Engineer: The target is a 2Fe-2S iron-sulfur cluster-binding protein from Streptomycetaceae.

Target sequence: MTGQAHVTAADGNTRTVPVRYGVKLMPELRSARVGVVGMCGGNAACGTCHVYVSPSWLGALKAPGTDEADMLDELESRSPQSRLACQIAFGPELDGIELAVAPHD

Starting nanobody: QVQLQESGGGLVQAGGSLRLSCAASGTISSIFSMGWYRQAPGKEREFVATIFSSGRTMYADSVKGRFTISRDNAKNTVYLQMNSLKPEDTAVYYCAVLILRGRPIAYWGQGTQVTVSS

Folding the sequences together gives this model.
């Protein structure tokens, strides 16, 4: 069972990435080579899966947990749209989600 | 390029302590975080602890209260003080450096073996 994410990759190009239902976004985005690294393996402790979620999709996401919020606070590129892709579980309610790989500077 | 040199591993009895060190050299001006990961035989590498350039620390739940990460900025060296060690802590411990300028880049040490006997 597979849906889609519409991802603006780190190179600026927009791609449609197939994503399996029931898994976290980070591993699927990493496999699609959009610029997500996932150094900490999904522990919300590195920031290398930082993405911006389109405002129209933010309401479909669960609020960040404490570890995710703390990690996001360390990121200079943080915005109200910021999430860690390792903390987003993909399901039918997120099919078609729009997001961009966040810059690091 | 960043080069990492770990030290301090060894054999210790359960309940004992060890202190790991990791010195970073090379192009180190943009280090975002330094940290420790570990890998036990037959398992995936897992996060242990990190210290950010801000000084904030984060720990895996399994080590909170027992391990303390710290950094000497003058030496670009990170330390992991491991207290109340358990056999489950047995693993190869890897130092890691993360640079978050442009694309993320991680540098890894060669690893140091920690063995906790019961």
């Amino acid at each position: 069972m597979t849906g889609q994410a519409h991802v603006t990759a780190a190179d600026g190009n927009t791609r449609t990435v197939p994503v399996r239902y029931g898994v976290k976004l980070m591993p699927e985005l990493r496999s699609a080579r959009v610029g997500v690294v996932g150094m900490c393996g999904g522990n919300a402790a590195c920031g290398t899966c930082h993405v911006y979620v389109s405002p129209s999709w933010l309401g479909a996401l669960k609020a960040p947990g404490t570890d995710e919020a703390d990690m996001l606070d360390e990121l200079e590129s943080r915005s109200p749209q910021s999430r860690l892709a390792c903390q987003i579980a993909f399901g039918p309610e997120l099919d078609g989600i729009e997001l961009a790989v966040a810059p690091h500077d | 390029q960043v080069q990492l040199q770990e030290s301090g591993g060894g054999l210790v009895q359960a309940g004992g302590s060890l202190r790991l060190s990791c010195a970073a050299s090379g192009t180190i001006s943009s280090i975002f975080s330094m940290g420790w990961y570990r890998q036990a035989p037959g398992k995936e590498r897992e996060f242990v602890a990190t210290i950010f350039s801000s000084g904030r620390t984060m720990y895996a739940d399994s080590v909170k209260g027992r391990f303390t990460i710290s950094r000497d900025n003058a030496k670009n060296t990170v330390y992991l003080q491991m207290n109340s060690l358990k056999p489950e802590d047995t693993a190869v411990y890897y130092c890691a450096v993360l640079i978050l300028r442009g694309r993320p880049i991680a540098y890894w040490g060669q690893g140091t073996q920690v063995t906790v006997s019961s």

Analyst: Every structure and outcome here is computed, with no measured affinity behind it.

Engineer: Numbering sequentially along each chain, the first candidate has T50->I in the binder's CDR2 and P104->A in CDR3. T50 grazes the target's A45, while P104 rests against its V37, T48 and H104. What happens?

Analyst: It ranks worse, and no reliable binding pose emerges. Alanine may cover less of that patch than proline, or isoleucine may crowd A45. The starting design remains the parent sequence.

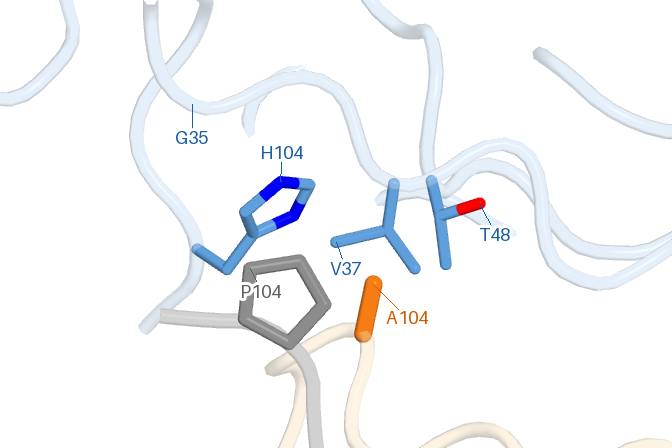
P104->A overlaid on the parent's pose near target V37, T48 and H104, with the old side chain gray, the new one orange and target residues blue. Throughout, dashed lines are the polar contacts of just the one model drawn; the text goes by what most predictions agree on, which may be fewer bonds.

Engineer: What about P104->F with L100->Q, also in CDR3? L100 only brushes the target's C46, T48, L75, H104 and D105.

Analyst: Predicted affinity is about the same, so neither is kept. Q100 makes no lasting contact, and F104 keeps T48 while trading V37 and H104 for G47 and L75. The ring seems to exchange one patch for another.

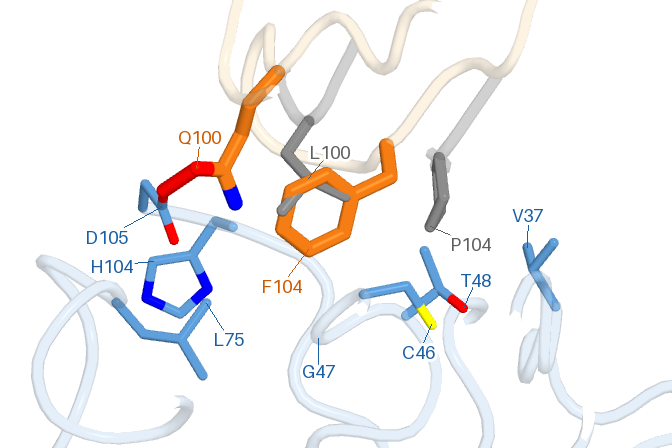
P104->F and L100->Q near target V37, G47, T48, L75 and H104.

Engineer: Take F52->Y in CDR2 and L98->R in CDR3. F52 lies against the target's M71 and E74, and L98 against its M39, C46 and T48.

Analyst: The pair is predicted to destabilize the complex severely, leaving the pose uncertain. Arginine brings a charge to a largely nonpolar patch and tyrosine adds a hydroxyl, so either could be responsible.

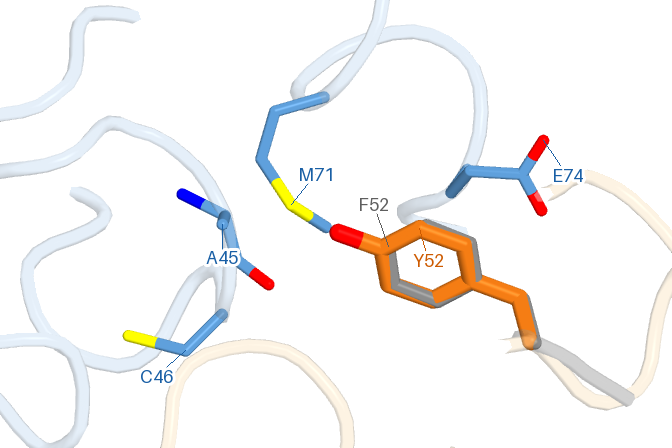
F52->Y overlaid on the parent's pose near target M71 and E74.

Engineer: R56 in CDR2 forms salt bridges with the target's D70 and E74. How does R56->G fare?

Analyst: The ranking hardly moves, and the parent sequence stays. Glycine loses the salt bridges and only skims E74. They apparently add little, perhaps because water competes for those charges.

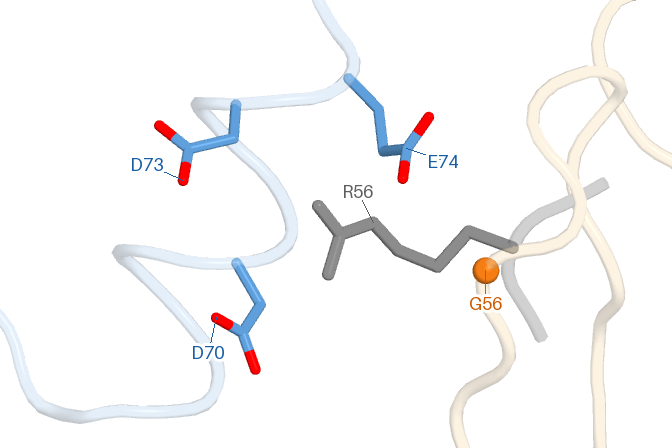
R56->G near target D70, D73 and E74.

Engineer: And F52->V alone, replacing the ring that meets the target's M71 and E74?

Analyst: The modelled interaction gets stronger, making this the parent sequence. V52 touches only E74, but the binder's T50 now settles against A45, and its G102 makes a backbone hydrogen bond to D105. A smaller side chain may let the surfaces seat more closely.

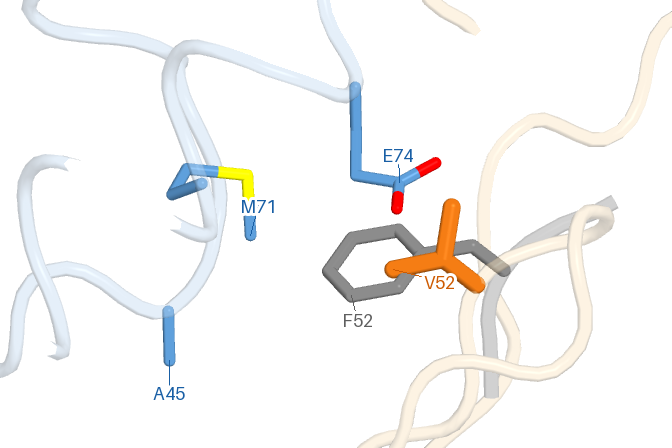
F52->V near target A45, M71 and E74.

Engineer: In CDR1, F32 sits against the target's M71, E74 and L75. What does F32->H do?

Analyst: Predicted affinity is much lower. H32 retains only E74, and the binder's G102 loses its bond to D105. The smaller, more polar ring is probably a poor partner for the hydrophobic M71 and L75.

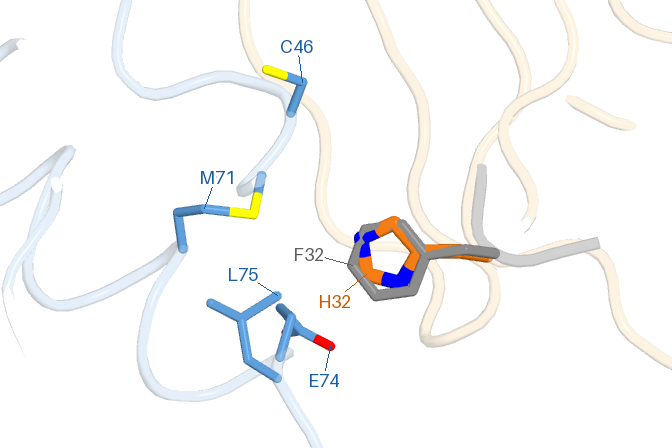
F32->H near target M71, E74 and L75.

Engineer: Next come S54->Y and M58->G in CDR2. S54 hydrogen-bonds to the target's E74, and M58 reaches across its A45, D67 and M71.

Analyst: That candidate ranks far worse and has no dependable pose. Glycine removes a side chain spanning a target loop and helix, which could leave a gap, though tyrosine's bulk may also hurt.

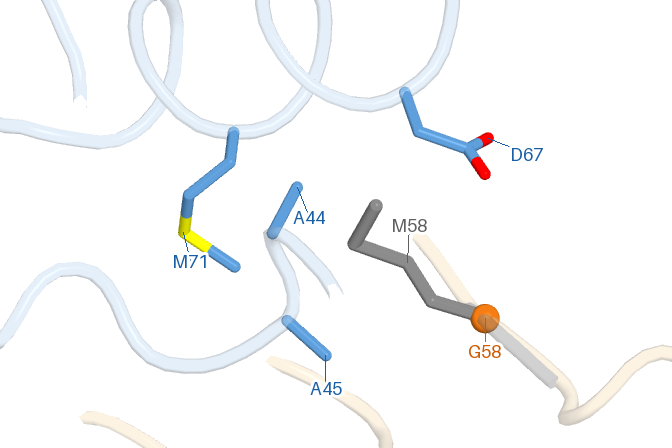
M58->G overlaid on the parent's pose near target A45, D67 and M71.

Engineer: A106 in CDR3 touches the target's M39. What comes of A106->K?

Analyst: A much weaker modelled interaction, with no clear placement for the binder. The binder's Y37, L98 and W108 also gather around M39, so a long, charged side chain probably fits badly among them.

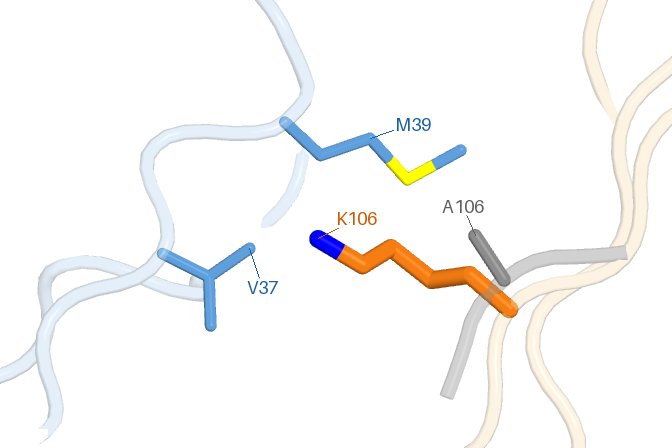
A106->K overlaid on the parent's pose near target V37 and M39.

Engineer: Consider S54->L, R56->T and P104->V together. S54 bonds to the target's E74, R56 pairs with its D70 and E74, and P104 covers its V37, T48 and H104.

Analyst: This ranks better, and all three carry forward. L54 and T56 each lie against E74 and make a backbone hydrogen bond to it, with T56 adding a side-chain bond. V104 keeps proline's partners. The binder's R101 gains a backbone-to-backbone bond with H104, while G102 loses D105. Short hydrogen bonds may hold E74 better than a flexible arginine does, but no swap can be credited alone.

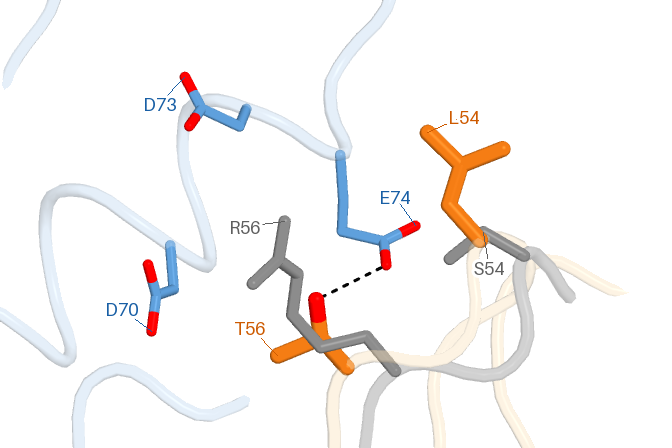
R56->T and S54->L near target D70, D73 and E74.

Engineer: Now T50->H, L54->G and T56->G. T50 contacts the target's A45, and the other two flank and hydrogen-bond to its E74.

Analyst: Predicted affinity falls sharply, and the pose is unresolved. The glycines may loosen the loop around E74, or histidine may be too large beside A45. Glycine at 56 is tolerated in the starting design, which points more toward the other swaps or the combination.

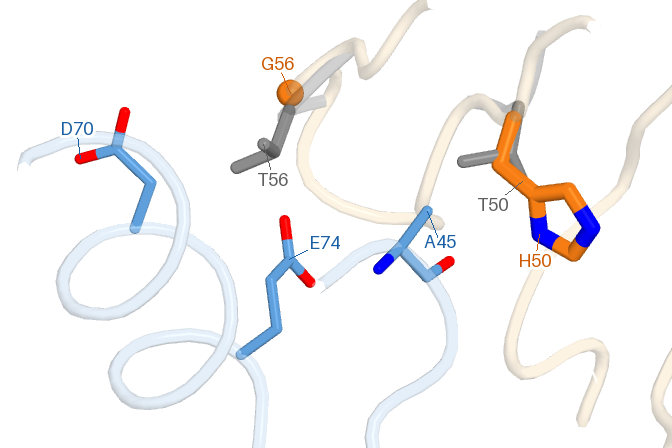
T56->G and T50->H overlaid on the parent's pose near target A45, D70 and E74.

Engineer: How about V52->N, M58->K and V104->I? On the target, V52 meets E74, M58 spans A45, D67, D70 and M71, and V104 covers V37, T48 and H104.

Analyst: Together they rank far worse, with no trustworthy pose. Lysine might seem suited to the aspartates, but it also puts a charge near A45 and M71. Asparagine's polarity and isoleucine's extra bulk are other possible causes.

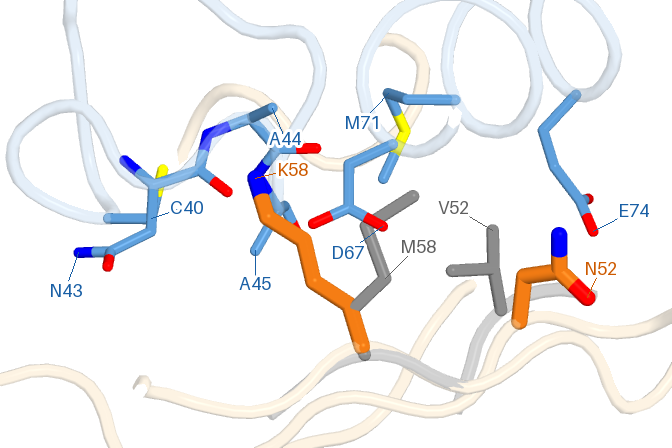
M58->K and V52->N overlaid on the parent's pose near target A45, D67, M71 and E74.

Engineer: Back to F32, against the target's M71, E74 and L75. What is the prediction for F32->W?

Analyst: It is predicted to destabilize the complex greatly. W32 keeps M71 and L75 and trades E74 for C46, while the binder's V52 gains M71. However, its L98 loses C46 and T48, and its L100 loses H104. The larger ring seems to push CDR3 aside.

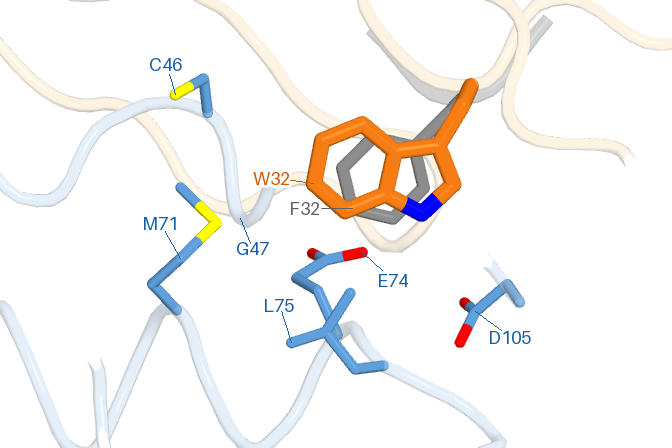
F32->W near target C46, M71, E74 and L75.

Engineer: S53 in CDR2 hydrogen-bonds to the target's E74. Does S53->A change anything?

Analyst: The modelled interaction gets far weaker, and the binder has no settled pose. Only a hydroxyl is removed, which suggests that a polar contact from this position matters.

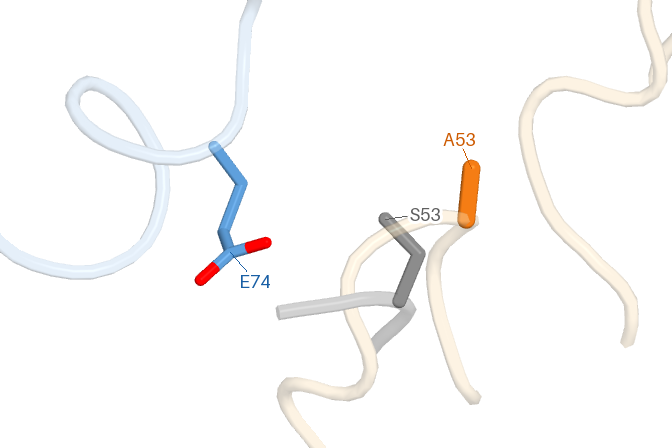
S53->A near target E74.

Engineer: Then take S53->K at that same contact, with R101->K in CDR3. R101 shares a backbone-to-backbone bond with the target's H104.

Analyst: Predicted affinity is higher, and this becomes the parent sequence. K53 makes a backbone hydrogen bond to E74 and a salt bridge with E76, while K101 preserves the bond to H104. The new charge pair is a plausible reason, though the swaps are not separated.

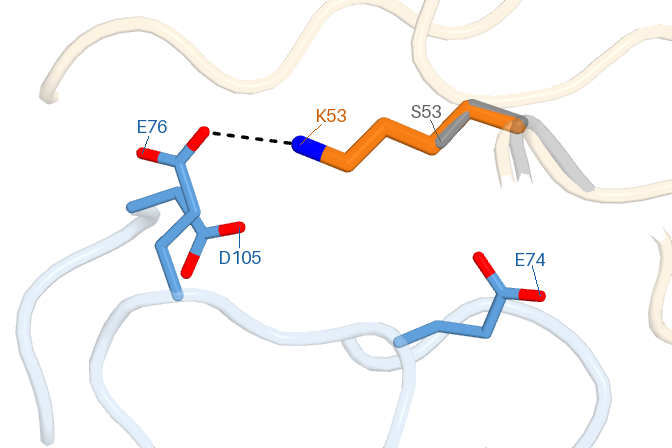
S53->K near target E74, E76 and D105.

Engineer: What follows from K53->S with L54->F? Both existing residues hydrogen-bond to the target's E74, with L54 also leaning on it and K53 reaching E76.

Analyst: The ranking is much worse, with no convincing pose. Serine cannot form the salt bridge, but it is compatible with a good pose in earlier parent sequences, so I suspect phenylalanine's bulk contributes.

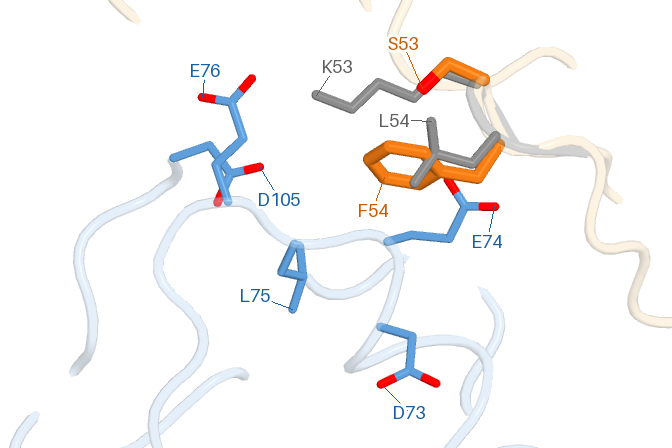
L54->F and K53->S overlaid on the parent's pose near target D73, E74 and E76.

Engineer: Another candidate combines F32->K, K53->Y and, at the base of CDR3, A96->M. F32 contacts the target's M71, E74 and L75, K53 holds its E74 and E76, and A96 just reaches its M39.

Analyst: Predicted affinity is far lower, and no pose can be trusted. Charge replaces a hydrophobic ring at 32, position 53 loses its charge, and methionine may crowd M39. Any of these could account for it.

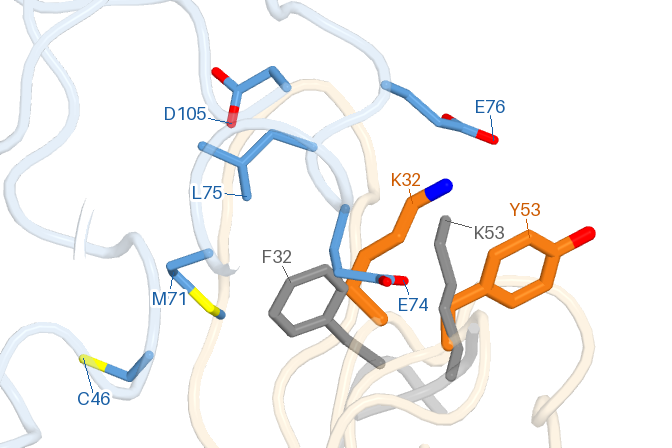
F32->K and K53->Y near target M71, E74, L75 and E76.

Engineer: And K53->E, T56->H and L98->M? On the target, K53 engages E74 and E76, T56 touches D70 and bonds to E74, and L98 rests on M39, C46 and T48.

Analyst: These are predicted to destabilize the complex badly, leaving its arrangement unclear. Glutamate at 53 would probably be repelled by E74 and E76, although losing threonine's hydroxyl or leucine's branched shape may matter too.

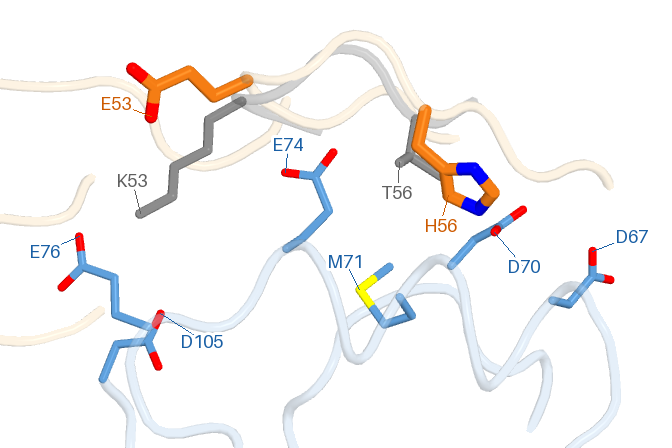
T56->H and K53->E overlaid on the parent's pose near target D70, E74 and E76.

Engineer: V52 lies against the target's E74. How does V52->Y do alone?

Analyst: It ranks far worse, without a reliable pose. Phenylalanine is tolerated here in the starting design but valine does better, so space is probably tight and tyrosine too long.

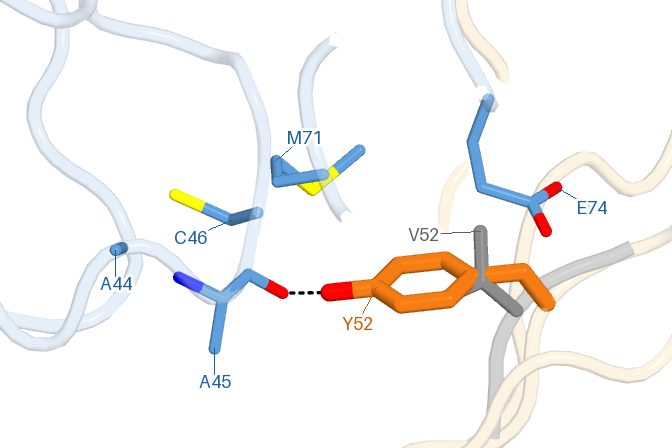
V52->Y overlaid on the parent's pose near target A45, M71 and E74.

Engineer: Which design comes out best overall?

Analyst: The one carrying F52->V, S53->K, S54->L, R56->T, R101->K and P104->V. It ranks far better than the start, with a confidently predicted interface.

Final sequence: QVQLQESGGGLVQAGGSLRLSCAASGTISSIFSMGWYRQAPGKEREFVATIVKLGTTMYADSVKGRFTISRDNAKNTVYLQMNSLKPEDTAVYYCAVLILKGRVIAYWGQGTQVTVSS

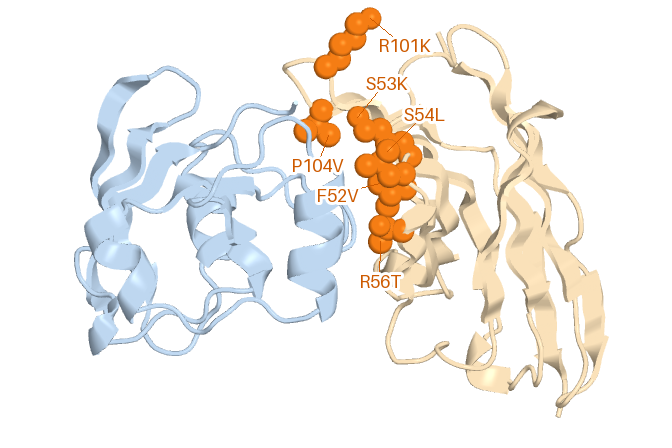
The whole final complex, with the target pale blue, the binder pale orange and side chains that differ from the start as orange spheres.

Engineer: So what does this target want from a binder?

Analyst: The predictions favor a CDR2 that surrounds the target's E74 with hydrogen bonds from positions 53 through 56. That means a compact valine at 52, leucine at 54, threonine at 56, and a polar partner at 53, best seen as lysine reaching E76. The choices at 53, 54 and 56 come from combined swaps, so their individual value is less certain.

They also favor nonpolar contacts of the right size. The binder's F32 covers M71 and L75, and its M58 spans A45 and M71. Its L98, a small A106 and framework Y37 and W108 enclose M39, while framework F47 meets C40, N43 and A45. In CDR3, V104 covers V37, T48 and H104, and the backbone at 101 and 102 bonds to H104. Framework K64 adds a salt bridge with D67.

The clearest things to avoid in the binder are histidine or tryptophan at 32, tyrosine at 52, alanine at 53 and lysine at 106. Combined swaps also caution against charges at 32, 58 or 98, an acid at 53, and aromatic rings at 54.